The target is the Activator of Hsp90 ATPase homologue 1/2-like C-terminal domain-containing protein.

Target sequence: MKGVRMASGKDLQVSTFGYISRCPVQVYEAIADPRQLERYFATGGVSGRLETGSTVYWDFVDFPGAFPVQVVSATQAEHIELRWGQANELRSVNFEFEPFRNFTRTKLTITEGSWPLTPAGAQEALGSQMGWTGMLSALKAWLEYGVNLRDGFYKQ

Starting binder: QELTPEEEIERLTRLVREAITRYLRRLLEEEGSPETPDDYEIVVDVAPRPGNGLHVYTPRWERR

Backbone model:
């Protein structure tokens, strides 16, 4: 069976997932809590907690410049939907939390879309795929080992 | 606003219990069970871990 490539003129989405040996509440809190998120991901600073209807700012030391993140919905331990990007071209990012192993393990799936099916859109989508997979890896390292895996990761 | 360590434990315990209650409710509904989460004792144990904040030990639920 072919992959899920869309027909010409359709939009692109990216998706990545990982399993973390922590309950869905802990995984959710590591993302929603600015004091945690700034330790492993948005290390330039996070302006506030992810709450439905709020706008927060994420800043990355490795890619300076705080930018706005709109929180469309945030449901504890279940899902978070964000919108971000250029003012007239915001994309949706969805975090889905699925419990495993008697609530001691979480599958976290991150999806983002959409980009146009063009060379430029594909390049941006591939960059985003890399970024979210990096976030998942850093999140796992933070929760399971207490380290900032992102420190120096993009530094030559 | 800083929470005390005890307040952090209480907050996380409440959040975990609420999440388990929602999960259990959905599970019972999907199985066609007439039971609700109130028919179960939900046990949540949260304690500090060095260098990594708080840890949620294996939660469980047992029919009353």
């Amino acid at each position: 069976m072919k992959g899920v490539r869309m027909a010409s003129g359709k939009d692109l989405q990216v998706s990545t997932f990982g399993y973390i040996s922590r309950c869905p509440v802990q995984v959710y809190e590591a993302i929603a809590d600015p004091r945690q998120l700034e330790r492993y991901f948005a290390t330039g600073g996070v302006s506030g907690r992810l709450e439905t209807g709020s706008t927060v700012y994420w800043d990355f030391v490795d890619f300076p410049g705080a930018f706005p993140v709109q929180v469309v919905s945030a449901t504890q331990a279940e899902h978070i939907e964000l919108r971000w990007g250029q003012a007239n071209e915001l994309r949706s990012v969805n975090f889905e939390f699925e419990p495993f192993r008697n609530f001691t393990r979480t599958k976290l799936t991150i999806t983002e879309g959409s980009w146009p099916l063009t060379p430029a859109g594909a390049q941006e989508a591939l960059g985003s795929q890399m970024g979210w997979t990096g976030m998942l890896s850093a999140l796992k390292a933070w929760l399971e080992y207490g380290v900032n895996l992102r420190d120096g990761f993009y530094k030559q | 606003q800083e929470l005390t360590p005890e307040e952090e434990i209480e907050r996380l315990t409440r959040l975990v219990r609420e999440a388990i209650t929602r999960y259990l409710r959905r599970l019972l509904e999907e199985e066609g069970s007439p039971e609700t989460p109130d028919d179960y004792e939900i046990v949540v144990d949260v304690a500090p871990r060095p260098g990594n904040g708080l840890h949620v030990y294996t939660p469980r639920w047992e029919r009353r």

All structures and outcomes here are computed, and none has been measured by experiment.

Does R11->D/V56->Y/T58->Y give the binder better predicted affinity than it starts with? Its helix residue R11 pairs with target E29 but lies near the like-charged target R49. Loop residue V56 packs on target C23 and Q26, and strand residue T58 on target T104.

Yes, predicted affinity is better, and this mutant becomes the working design. Y56 packs on and hydrogen-bonds to target R22, while D11 and Y58 have no steady partners. Binder E8 gains a salt bridge to target R35, and binder N52 a hydrogen bond to the target's W142 backbone. The three mutations arrive together, so none can take the credit alone.

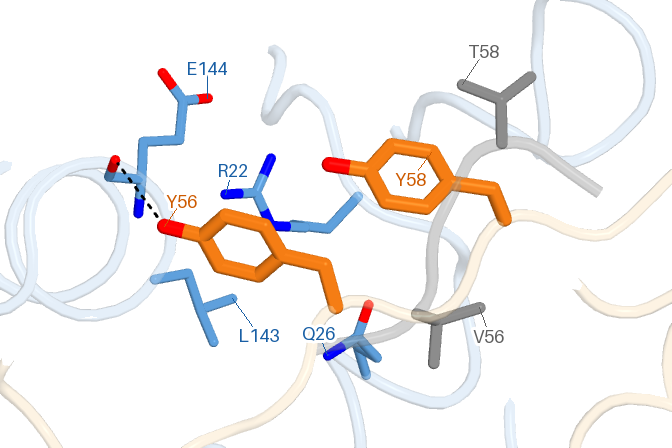
V56->Y/T58->Y near target R22, Q26, L143 and E144, with the old binder laid onto the new pose; old side chains are gray, new ones orange and target residues blue. These views use one predicted model apiece and draw its polar contacts as dashes; the text counts only contacts that most of the models share.

Is R26->H predicted to gain affinity? On the binder's helix, R26 forms a salt bridge with E78 on a target strand.

No, predicted affinity falls sharply. H26 holds no steady contact. Histidine is shorter and mostly uncharged, so it probably lacks both the reach and the charge to pair with E78.

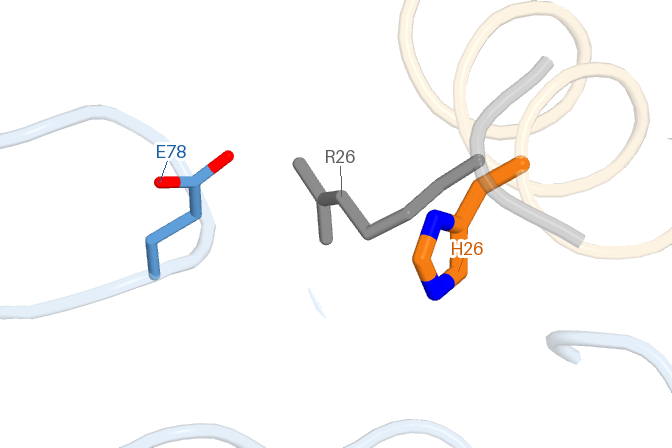
R26->H beside target E78.

Is modelled binding preserved, improved or reduced by E8->K/N52->F? The binder's E8 pairs with target R35, and its loop residue N52 packs on target W142 and G146 while hydrogen-bonding to the W142 backbone.

It is greatly reduced, and the mutant cannot be placed on the target with confidence. Lysine would bring a positive charge toward R35, and the phenylalanine ring cannot supply the hydrogen bond. Either could be responsible.

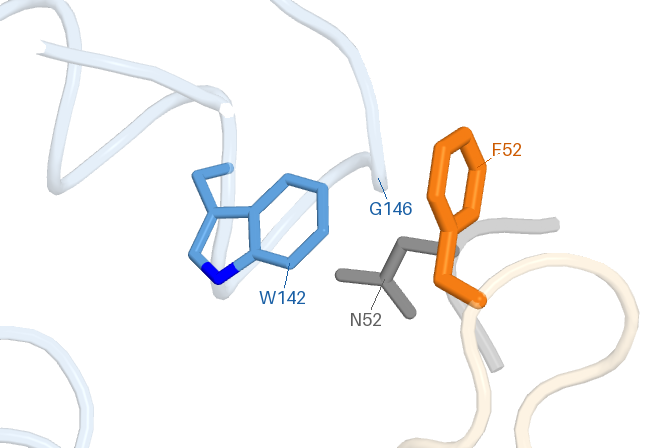
N52->F beside target W142 and G146.

After I20->L/N52->Q/P59->V, how is the binder expected to compare with the working design? Its helix residue I20 rests on target F103, its strand residue P59 on target C23 and F103, and N52 holds the W142 backbone.

It is expected to bind worse. L20 and V59 still meet F103, but V59 and binder V16 both lose C23. Q52 only grazes target Y145 and G146, which suggests that the longer amide misplaces the hydrogen bond, though the other mutations may share the cost.

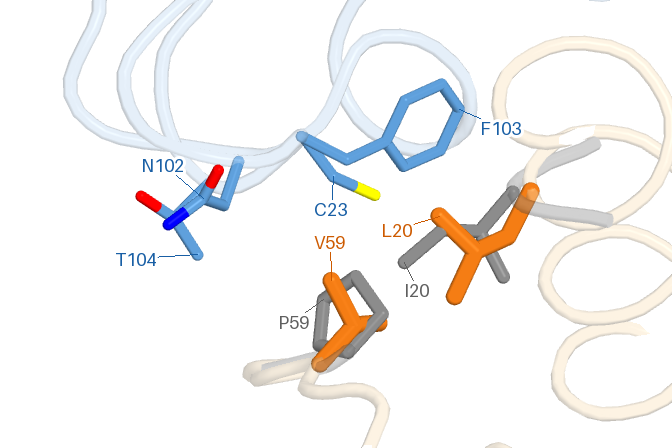
P59->V/I20->L near target C23, N102, F103 and T104.

Does Y23->F give better predicted affinity? Y23, on the binder's helix, packs against target P99 and F103.

No, the prediction is far poorer, with no reliable bound arrangement. Only a hydroxyl is removed, so a polar tip may matter here. The tyrosine shows no hydrogen bond to the target, however, and its contacts do not explain so large a loss.

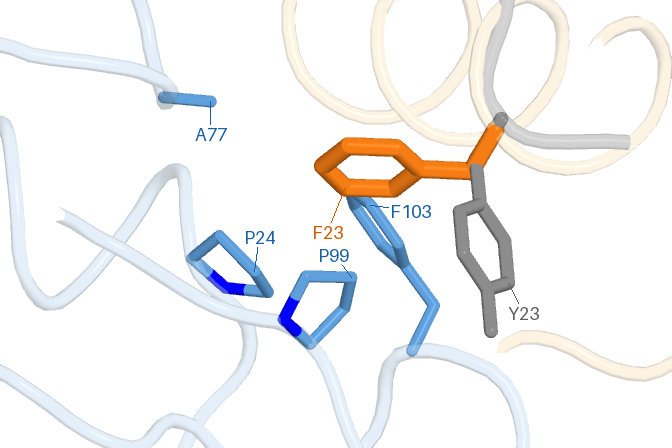
Y23->F near target P24, A77, P99 and F103, with the mutant laid onto the earlier design's pose.

Is Y56->E an affinity-raising mutation in the model? The binder's Y56 lies against R22 in a target loop and hydrogen-bonds to it.

Yes, modelled affinity improves, and E56 enters the working design. Glutamate keeps the packing and forms a salt bridge with target R22. An opposite charge plausibly suits this arginine better than a neutral hydroxyl does.

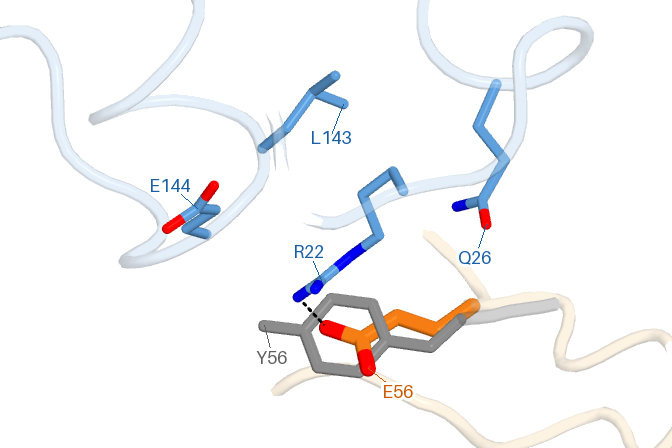
Y56->E near target R22, Q26, L143 and E144.

Does W61->N preserve, improve or reduce predicted binding? W61 sits on the binder's second strand and packs against target N102.

It reduces it severely, leaving the binder's placement uncertain. A small amide cannot replace a broad aromatic face, which may be needed to cover this target loop or to support the binder's own fold.

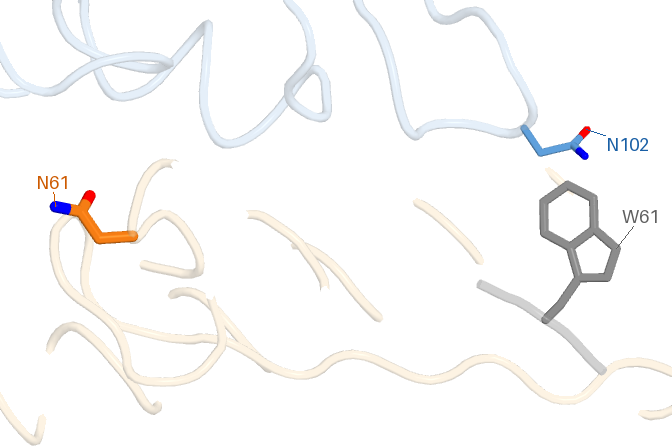
W61->N beside target N102, with the mutant laid onto the earlier design's pose.

How does Y23->Q/R49->Y compare with the working design in modelled binding? The binder's Y23 packs on target P99 and F103, and its loop residue R49 sits near the like-charged target R22.

The two are modelled to bind comparably, so the mutations are not kept. Q23 retains both partners, and Y49 packs on target E144 and hydrogen-bonds to its backbone, while binder W61 loses N102. Gains and losses may cancel, but position 23 evidently can do without a ring in this setting.

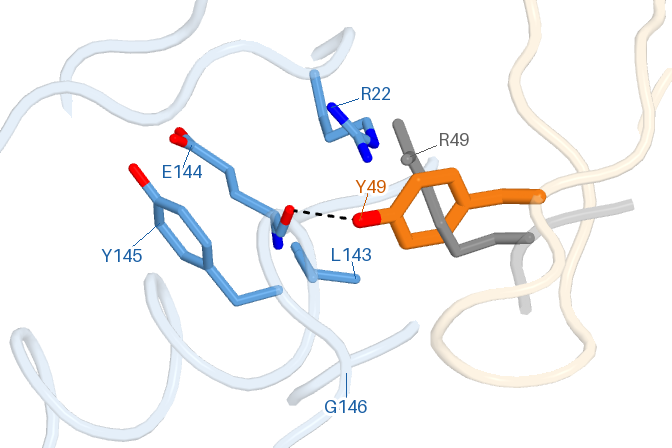
R49->Y near target R22, L143, E144, Y145 and G146.

Would R22->M/Y57->F give better predicted affinity? The binder's own R22, on its helix, lightly touches target Q76 and E78. Its strand residue Y57 packs on target Q26 and hydrogen-bonds to it through the backbone.

No, predicted affinity is poorer. F57 keeps both interactions, whereas M22 has no steady partner. Losing a positive charge near E78 is the likelier cause, although neither mutation is tested alone.

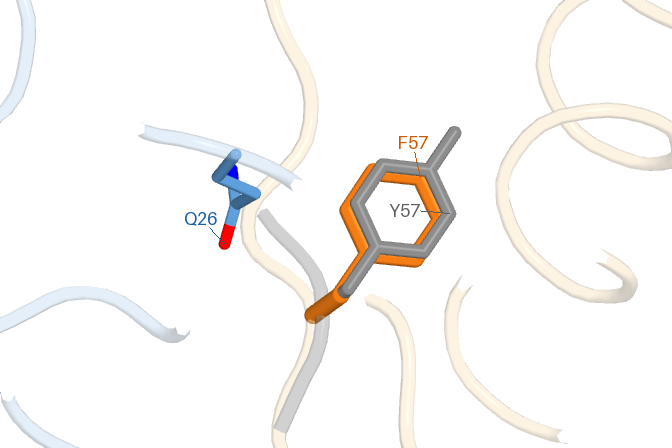
Y57->F beside target Q26.

Is a gain in affinity expected from N52->V/P59->V? The binder's N52 engages target W142 and G146, and its P59 lies on target C23 and F103.

No, a large loss is expected. V52 touches only G146, and V59 and binder V16 again lose C23. Binder R49 takes up a hydrogen bond to the W142 backbone, apparently without compensating. Valine has no polar side chain to offer at 52 and lacks proline's backbone constraint at 59, and either may matter.

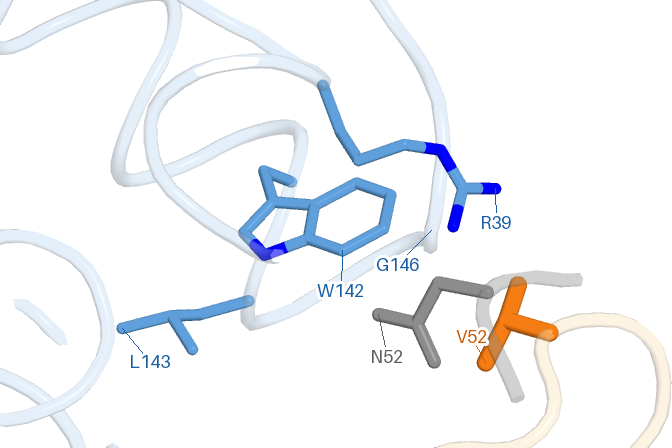
N52->V near target R39, W142, L143 and G146.

Is computed binding preserved, improved or reduced following Y23->N? This again replaces the binder tyrosine lying over target P99 and F103.

It is preserved, and the working design keeps Y23. N23 touches F103 but no longer P99. Since asparagine is tolerated and phenylalanine is not, polarity seems to count for more than size at this position.

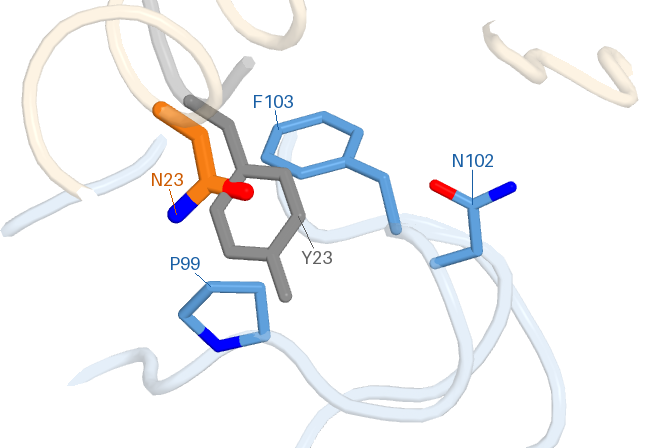
Y23->N near target P99, N102 and F103.

Following I20->A, how does predicted binding compare with the working design's? The binder's I20 presses its branched side chain against target F103.

The mutant is predicted to bind better and becomes the working design. A20 still packs on F103. Alanine favors a helix and may let it settle more comfortably against the ring, though the contacts show no new partner to account for the gain.

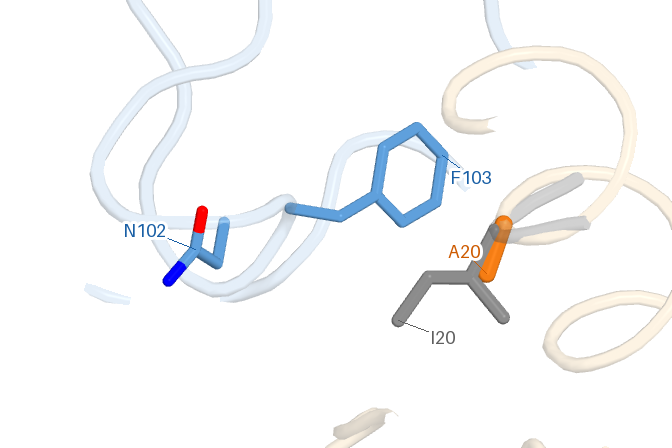
I20->A beside target N102 and F103.

Does A19->P give better modelled affinity? The neighboring A19, within the binder's helix, also rests on target F103.

No, modelled affinity is poorer. P19 adds contacts with target V25 and A77, but the binder's E8 loses its salt bridge to R35 and its V16 leaves C23. Proline lacks the backbone NH that a helix relies on, so distortion probably outweighs the extra packing.

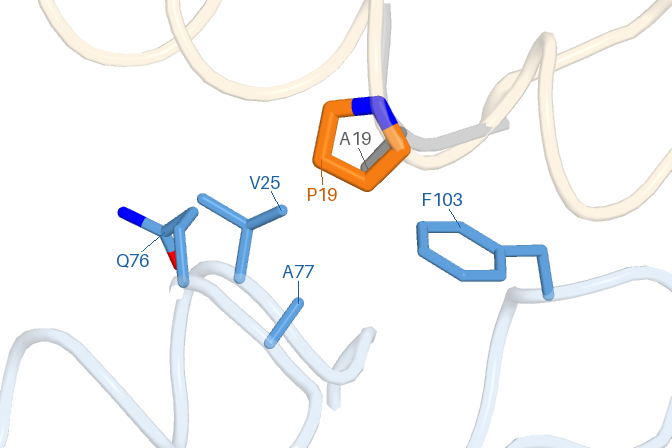
A19->P near target V25, Q76, A77 and F103.

Is I9->R/R17->K/W61->F predicted to raise affinity? The binder's helix residues I9 and R17 have no steady target partners, while its W61 now covers target N102 and F103.

No, predicted affinity is essentially unchanged, and the mutant is set aside. R9 and K17 remain unengaged, and F61 keeps N102 but loses F103. Set against the result with asparagine, this suggests that a smaller aromatic ring can do much of tryptophan's job.

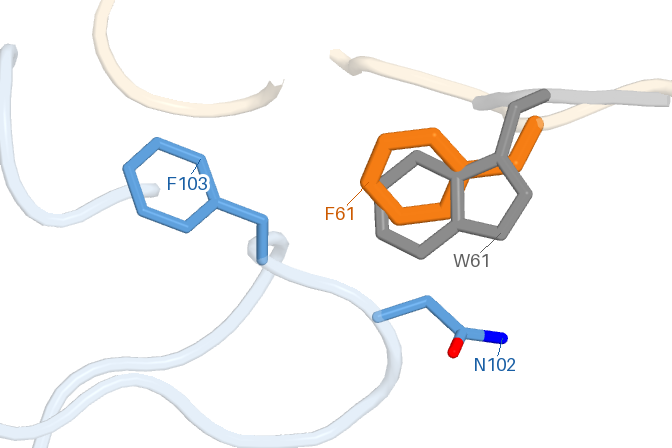
W61->F beside target N102 and F103.

Is binding expected to be preserved, improved or reduced by A20->V/E56->V? The binder's A20 touches target F103, and its E56 forms the salt bridge with target R22.

It is expected to be preserved, and A20 and E56 stay. Both valines pack on the same partners. The salt bridge disappears and binder V16 loses C23, while binder R22 gains a hydrogen bond to the target's Q76 backbone. That may offset the losses; either way, neither alanine nor glutamate appears indispensable.

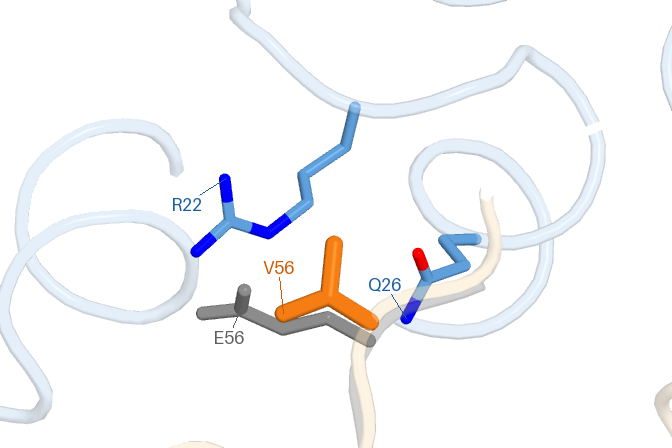
E56->V beside target R22 and Q26.

How does L12->M/G51->I fare against the working design in predicted binding? The binder's helix residue L12 only brushes target V25 and E29, and its loop residue G51 just reaches target G146.

It is predicted to bind better, and both mutations are carried forward. M12 packs on Q26 and E29 of a target helix, and I51 lightly touches target R22 and the stretch from W142 to G146. Binder N52 and R22 gain hydrogen bonds to the target backbone at G146 and Q76, respectively. Binder R49 leaves the like-charged target R22, also giving up E144 and Y145. Better filling of either gap could explain the gain.

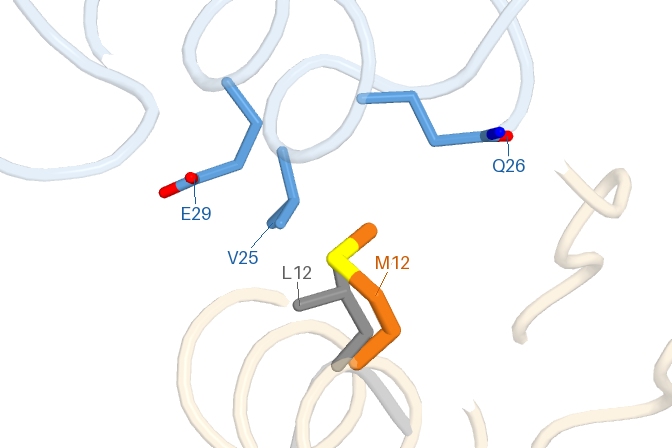
L12->M near target V25, Q26 and E29.

Does T36->S give better computed affinity? T36 lies in a binder loop with no steady target contact.

No, computed affinity is about equal, and T36 stays. S36 is just as unengaged, as one would expect of a conservative change away from the interface.

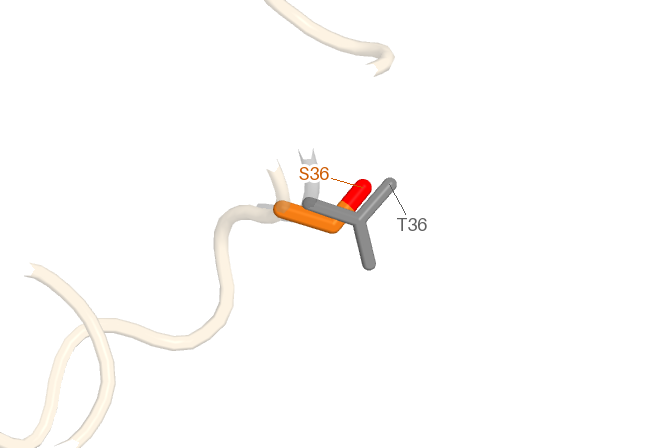
T36->S, with no target residue close enough to draw.

Is D11->R/H55->R/W61->F an affinity gain in the model? The binder's D11 has no steady partner, the backbone of its loop residue H55 hydrogen-bonds to target Q26, and its W61 packs on target N102 and F103.

No, modelled affinity is about the same, so the working design stands. R11 regains target E29 but also approaches target R49, and attraction and repulsion may cancel. R55 keeps the Q26 bond, which needs no particular side chain, and F61 again holds only N102.

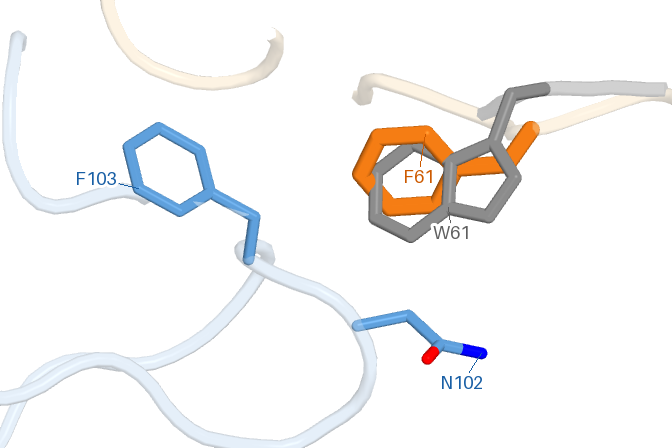
W61->F next to target N102 and F103.

Is predicted binding preserved, improved or reduced after L15->I/Y23->L? The binder's helix residue L15 skims target V25, E29 and Q76, and its Y23 lies on target P99 and F103.

It is sharply reduced, and the binder docks differently, with I15 on target T133 and L23 on target L12 and L126. A second nonpolar replacement at 23 fits the idea that this position needs a polar group, although the branching of I15 close to the helix backbone could also contribute.

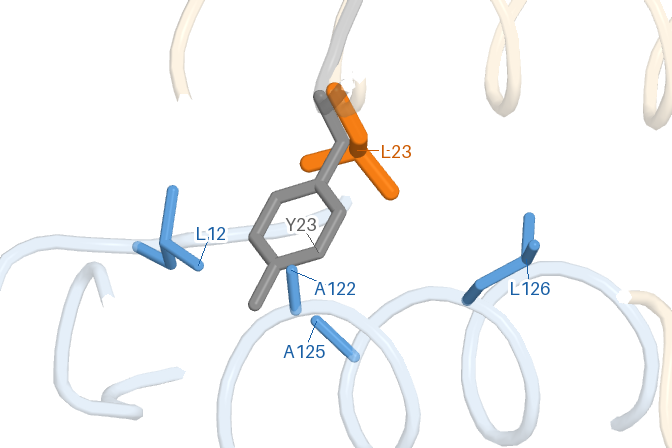
Y23->L near target L12, A122, A125 and L126, with the old binder laid onto the new pose.

The best design overall carries R11->D/L12->M/I20->A/G51->I/V56->E/T58->Y. It has a confidently modelled interface and is predicted to bind far better than the starting binder.

Final binder: QELTPEEEIEDMTRLVREAATRYLRRLLEEEGSPETPDDYEIVVDVAPRPINGLHEYYPRWERR

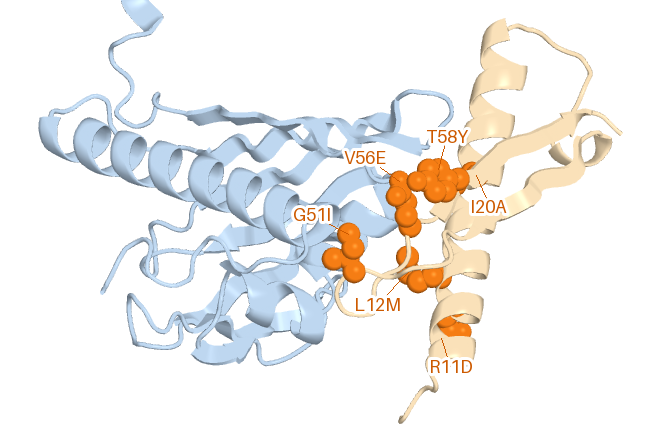
The whole final complex, with the target pale blue, the binder pale orange and the side chains that differ from the start as orange spheres.

What, then, does this target want from a binder? Around target F103, the predictions favor small helix residues at binder positions 19 and 20, a side chain with a polar group at 23, and an aromatic ring at 61 that also meets target N102. They favor complementary charges as well: most clearly binder R26 for target E78, and more tentatively binder R22 for the same glutamate, E8 for target R35 and E56 for target R22.

Near target Q26, the favored arrangement has M12 and V16 packing on the target helix while the backbone at 55 and 57 supplies hydrogen bonds. I51 and N52 lie by target W142 and G146, and P59 by F103, though the evidence for these three and for M12 comes from combined mutations.

The predictions argue against proline at 19, purely nonpolar side chains at 23, histidine at 26 and a small polar residue at 61, and they give no support to replacing N52 or P59. Positions 9, 11, 17, 36 and 55 appear tolerant of the changes tried.